# A minibinder for a phage tail protein from Oligoflexus

The surface our binder covers is a mostly helical patch on a phage tail protein from Oligoflexus, where nonpolar side chains lie among acidic and basic ones. The binder is a chain of 64 residues folded into three helices.

The target, possibly one domain of the full protein: MIEAAIRNVFPEFDVKPVLNVRLRTDPEIQEAILWEYGLIELLPYAVKPETLRTEALEFIRTRGTLHSIRMALRWVGFPKIEFSRLSWYEYEVDPGEIPTDLQIDAIKAALAVSVQARGQLRRIYHEDFEVKYG

The starting binder: SKLWYYIRKIFLEPLHEVLEFNGIEYTKEIAEQVEDFFEEAKESKSIDEATDRFVDFLKEILNQ

Modelled complex:
Amino acid sequence: MIEAAIRNVFPEFDVKPVLNVRLRTDPEIQEAILWEYGLIELLPYAVKPETLRTEALEFIRTRGTLHSIRMALRWVGFPKIEFSRLSWYEYEVDPGEIPTDLQIDAIKAALAVSVQARGQLRRIYHEDFEVKYG
Amino acid sequence: SKLWYYIRKIFLEPLHEVLEFNGIEYTKEIAEQVEDFFEEAKESKSIDEATDRFVDFLKEILNQ
């Protein structure tokens, strides 16, 4: 075959899993993602900052979906939430417990990075507790 | 952006290792292909897409 002198051998090991591990765990990659996508502002609210750092890539890949919304709210301490779409541009959130004022700030910060710009938060509620917006 | 600077750094090391393992010299022509790859990879919609492009790029280099 005329290509006998052409090396067509890709290394027998799979380079892709090694690259993905480095991209997920490299501290400089993690930090660059936080800054580029505005997650650095959410970090002070995170219950476990390292979890946010390691999950940031998956969050960006799924941004705007319910999965990403649940992920961001879990980062700030609300792992069991209920997200309800009232219309194409309005929603409300039950964080699963009555939040403190500081926790409300955290919930709003998490929603700001995870929900698309068209979505307006109408209320945060749990049982008889509620805070309404506009 | 700083994100692409670090991605480039992570990709270049395996590139050089693969070339060295296969006895391929890092020529001016290869360096130009690498620069073109990184300019195009910035158009990727995700880091995973950029990684897939890089693996395909390695295969192309090895089949020259």

Every verdict on binding here comes from prediction, as does every structure, and nothing is measured. Each round makes its replacements in the best design so far.

## The first helix and the chain ends

We begin with S1Q/K9Q/N63D. Binder S1 grazes target E36, binder K9 grazes target E28, and binder N63 has no lasting partner. Do these replacements do anything to binding at all?

Yes, they are predicted to weaken it greatly, and the binder can no longer be placed reliably. Removing a positive charge near an acidic patch may contribute, but we cannot separate the three changes. We stay with the starting design.

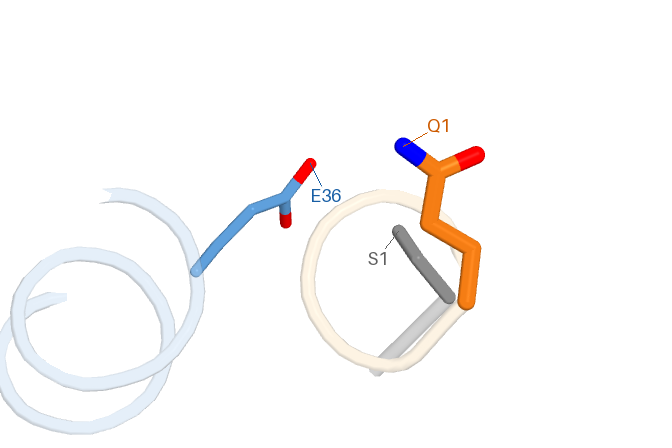
S1Q near target E36, overlaid on the earlier design's pose, with the old side chain gray, the new one orange and the target's residues blue. Each close-up shows one of several predicted models, with close polar atoms joined by dashes; some don't hold up in repeat predictions, and the text doesn't count them.

Binder I7, on the first helix, lightly brushes target L23 and I29. For binding, do we keep or toss I7W?

Toss it: predicted binding is far worse, and no convincing complex emerges. Tryptophan's double ring is probably too large for the space beside those target residues.

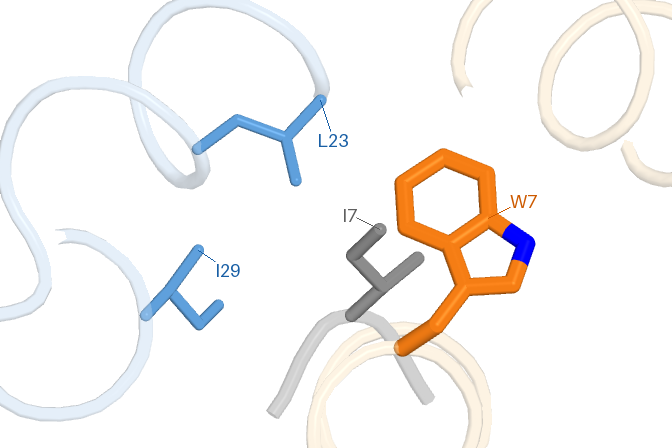
I7W with target L23 and I29.

Binder L3 rests against target I29, A32 and E36. Is binding diminished in the L3R variant?

Yes, the prediction is a severe loss, with no dependable binding position. Arginine might seem a natural partner for target E36, but I29 and A32 offer a nonpolar surface, where burying a charge is likely to be costly.

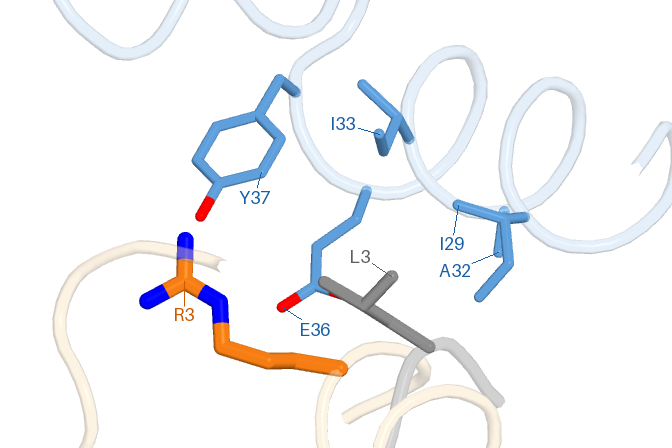
L3R overlaid on the earlier design's pose, with target I29, A32, I33, E36 and Y37.

Toward the far end of the chain, binder K59 sits on the third helix without a stable target contact. Does K59L weaken or strengthen the association?

It weakens the predicted association and leaves the binder's placement uncertain. The contacts do not explain why. The starting design remains the best design so far.

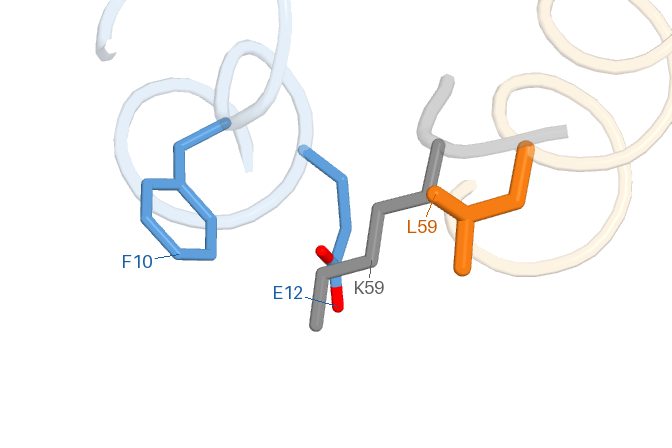
K59L with target F10 and E12.

## Along the first and third helices

Binder P14 lies within the first helix and only skims target L19. Is P14I an upgrade?

Yes, a predicted upgrade, and we carry it forward. Binder I14 leans on target R22, binder E17 gains a salt bridge to the same arginine, and binder L3 reaches target I33. In exchange, binder I10 loses its packing with target I29, and binder F11 and I47 lose theirs with target L23. Proline lacks the backbone hydrogen that a helix uses for bonding, so isoleucine plausibly makes the helix more regular while covering the arginine's hydrocarbon stem.

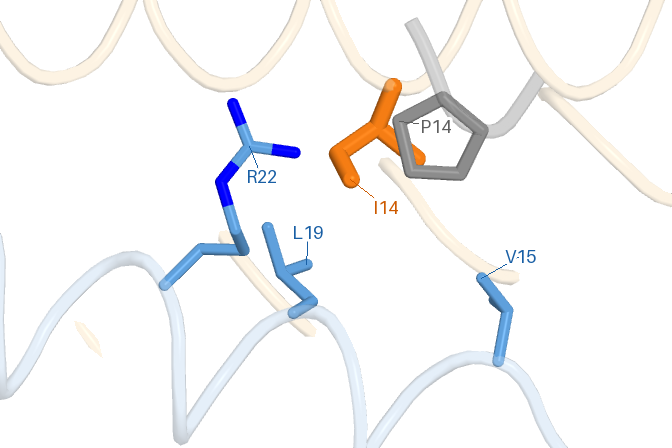
P14I with target V15, L19 and R22.

Binder L3 now nestles against target A32, I33 and E36. Suppose we try L3H. Is it worth it?

Probably not; binding is predicted to fall steeply, and the complex has no trustworthy arrangement. Histidine is polar and flat, so together with L3R this suggests that the site prefers an aliphatic side chain.

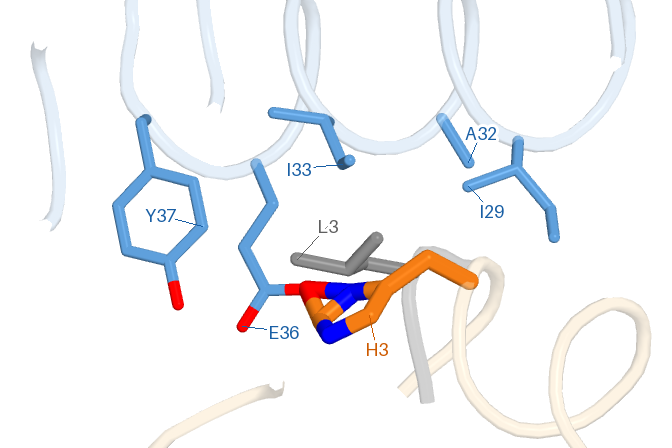
L3H with target I29, A32, I33, E36 and Y37.

Binder F21 has no regular target partner, while binder L58, on the third helix, lies against target V15. Does F21Q/L58K make any difference to binding?

Yes, it sharply weakens computed binding, and no clear binding position remains. A lysine facing the target's valine is a reasonable suspect, although this round does not isolate it.

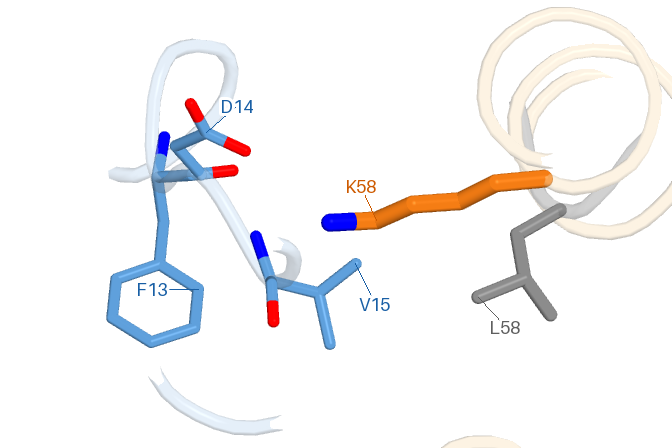
L58K overlaid on the earlier design's pose, with target F13, D14 and V15.

Binder L12 belongs to the first helix but makes no sustained contact with the target. L12K: keep or toss?

Keep; predicted binding improves, and L12K joins P14I. The lysine also stays clear of the target, yet binder K2 and L3 gain backbone hydrogen bonds with target E36. A charged residue may suit this presumably exposed position and help the helix settle, though any link to those distant bonds is indirect.

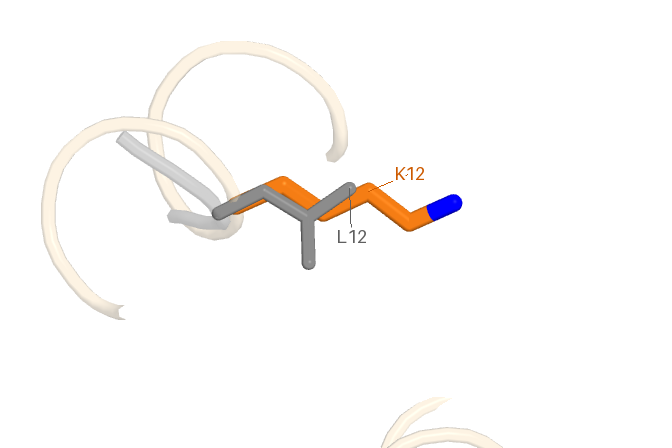
L12K, with no target residue close enough to draw.

Binder E17 forms a salt bridge with target R22. Is binding diminished when we make E17V?

Yes, it is predicted to be diminished, so the glutamate stays. The valine finds no lasting partner, the backbone bonds of binder K2 and L3 to target E36 disappear, and binder I7 loses its packing with target L23. New packing of binder L3 on target E36 and binder I10 on target R22 does not compensate. The simplest reading is that the charge pair helps hold the whole helix in position.

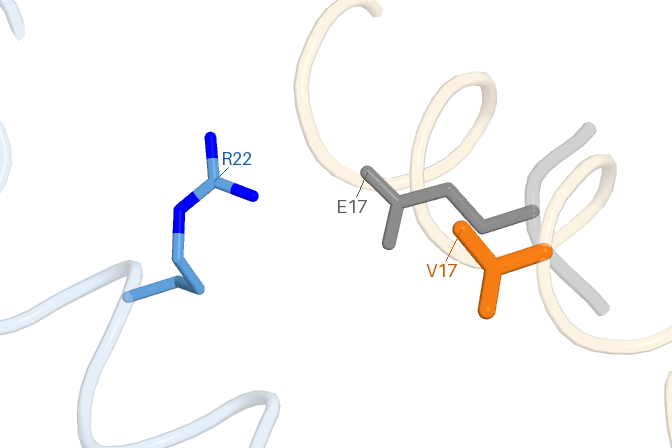
E17V with target R22.

## The start of the first helix and the second helix

Binder K2 makes a backbone hydrogen bond with target E36, and binder A41, on the second helix, has no persistent target contact. Does K2L/A41S weaken or strengthen the association?

It strengthens the modelled association, and both replacements go forward. Binder L2 keeps the backbone bond, which evidently does not require lysine, and binder S41 remains out of contact. The contacts offer no explanation, and neither replacement can claim the gain alone.

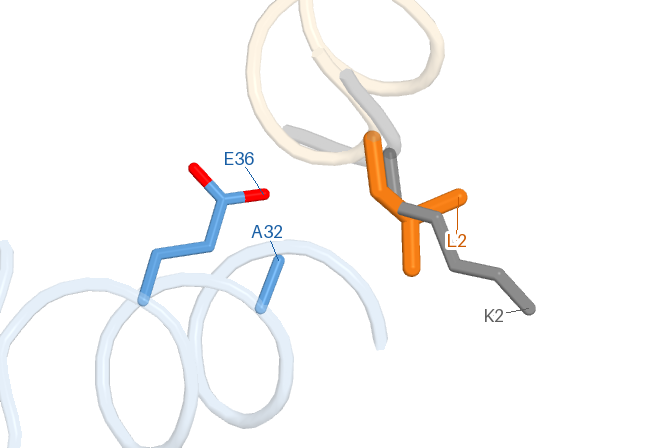
K2L with target A32 and E36.

Binder K28, also on the second helix, likewise lacks a regular partner on the target. K28E reverses its charge. Is that an upgrade?

No, more of a sidegrade: predicted binding is about the same. The glutamate does not engage the target either, which probably explains the indifference. The best design so far keeps its lysine.

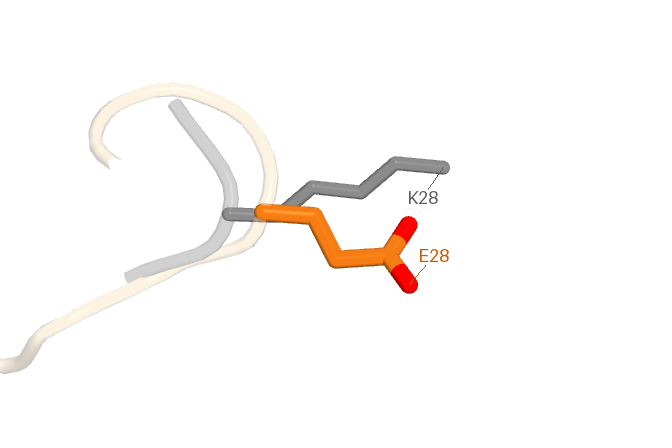
K28E, with no target residue near enough to show.

Binder Y6 lies against target E28, while binder V18 just reaches target F13 and V15. Would Y6E/V18Q be worth making?

Probably not; binding is expected to fall, and we leave both behind. Binder Q18 does settle against target F13 and V15, and binder L2 against target A32. But binder E6, though touching target E28 and I29, brings negative charge close to target D26 and E28, and binder K9 loses its salt bridge to target E28. Repulsion is a likely cause, although the two replacements are not tested separately.

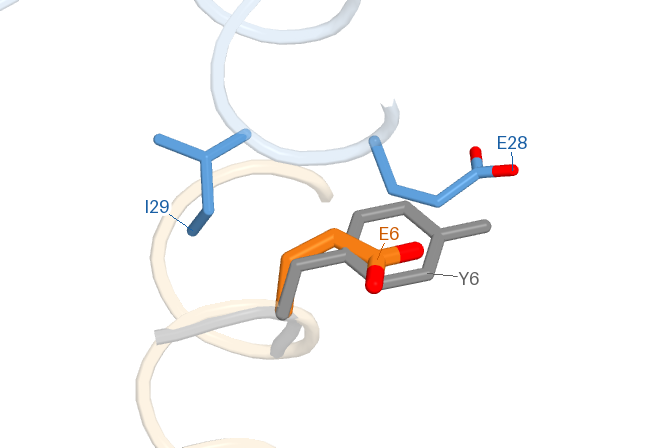
Y6E with target E28 and I29.

## The face of the third helix

Binder D52 forms a salt bridge with target K16. Does D52W do anything to binding?

Yes, it weakens predicted binding by a wide margin. The tryptophan hardly reaches the lysine. Elsewhere, binder I10 gains packing with target R22 and I29, while binder I14 loses its hold on that arginine. A large aromatic surface appears to be a poor substitute for a well-placed opposite charge.

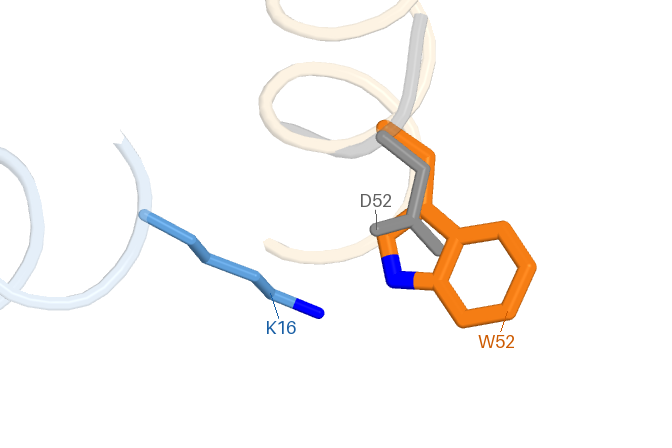
D52W with target K16.

We return to binder L58, still resting on target V15, and change it alone. Should we keep or toss L58Q?

Toss it; computed binding worsens. Glutamine still meets target V15, while binder I10 takes over from binder I14 in packing against target R22. A contact can survive and yet be worth less: a polar amide probably matches valine less well than leucine does, which also fits the round containing L58K.

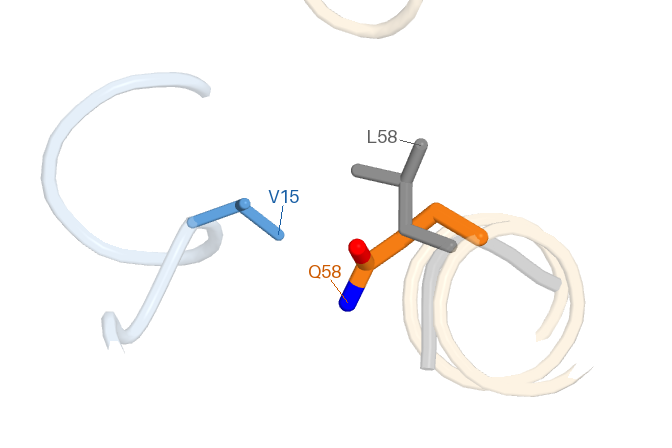
L58Q with target V15.

Binder T51 touches target K16 and L19, binder V55 touches target V15 and K16, and binder F21 still has no stable partner. Is binding diminished in the F21E/T51V/V55T variant?

No, it is predicted to be enhanced, and we adopt all three. Binder V51 and T55 keep the same partners, binder E21 grazes target E3, and binder I47 gains packing with target R61. Valine and threonine have similar shapes, so those swaps mainly move a hydroxyl one turn along the helix. Valine may better suit target L19, and glutamate may suit an exposed site, but the credit belongs to the set.

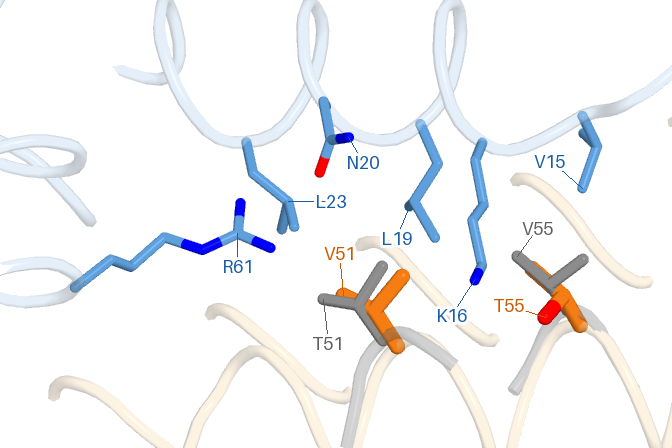
T51V and V55T with target V15, K16, L19, N20, L23 and R61.

## The space beside target L23

Binder I7 now sits against target L23. Does I7F weaken or strengthen the association?

It greatly weakens the predicted association. The ring contacts target L23 and I29, and binder L2 gains packing with target A32, but binder L2 and L3 lose their backbone bonds to target E36. The extra bulk probably nudges the start of the helix out of position.

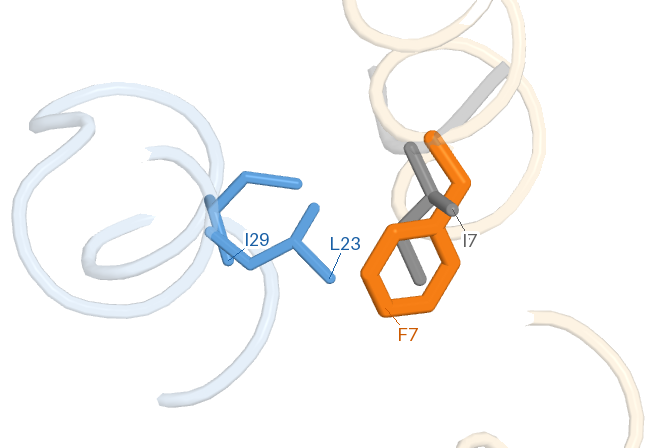
I7F with target L23 and I29.

We keep binder I7 against target L23, then, and revisit a replacement first tried in the starting design. In these changed surroundings, is I7W an upgrade?

No, it is again a large predicted downgrade, with no reliable placement of the binder. Both aromatic residues point to the same inference: there is little room to spare here.

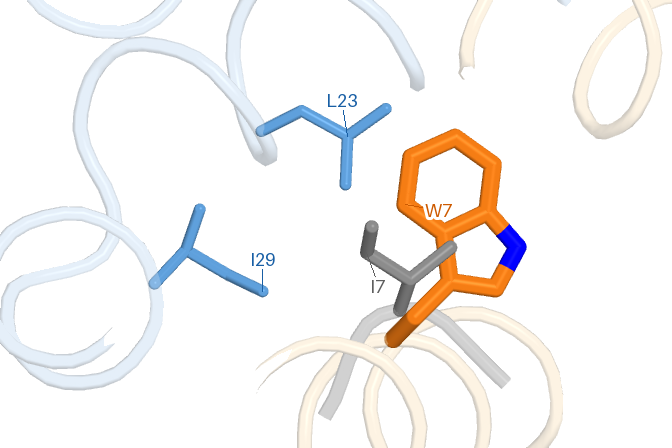
I7W beside target L23 and I29.

## The whole interface

The best design overall carries K2L/L12K/P14I/F21E/A41S/T51V/V55T. It is predicted to bind far better than the start, and its interface is modelled with confidence.

Its sequence: SLLWYYIRKIFKEILHEVLEENGIEYTKEIAEQVEDFFEESKESKSIDEAVDRFTDFLKEILNQ

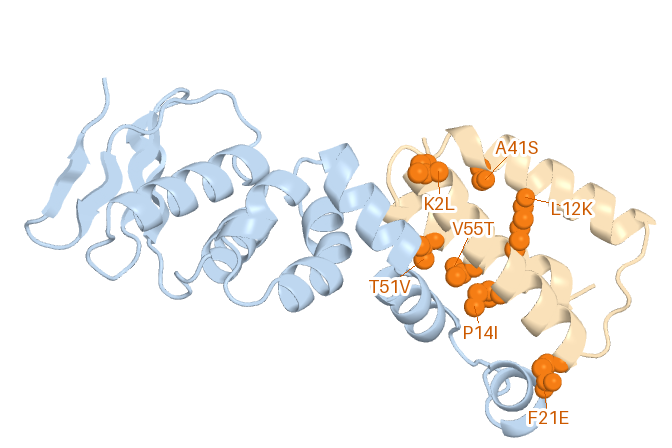
The final complex, with the target pale blue, the binder pale orange and the side chains that differ from the start as orange spheres.

So what does this target want from a binder? On the first helix, the predictions favor aliphatic side chains of moderate size: binder L3 against target I29, A32 and I33, binder I7 against target L23, and binder I14, in place of proline, against target R22. On the third helix they favor nonpolar binder L58 against target V15. Binder F11, V51 and F54 cover target L19, and binder I10 meets target L23, though none of these is tested alone.

Around this packing, the favored designs pair opposite charges: binder E17 with target R22 and binder D52 with target K16, each supported by a single replacement. The final model also pairs binder K9, E13 and D48 with target E28, R22 and R61, respectively, and keeps backbone bonds from binder L2 and L3 to target E36.

The predictions argue against aromatic bulk at binder position 7, polar or charged side chains at binder positions 3 and 58, and giving up the acids at binder positions 17 and 52. Less certainly, they also argue against an acid at binder position 6, next to the target's own D26 and E28.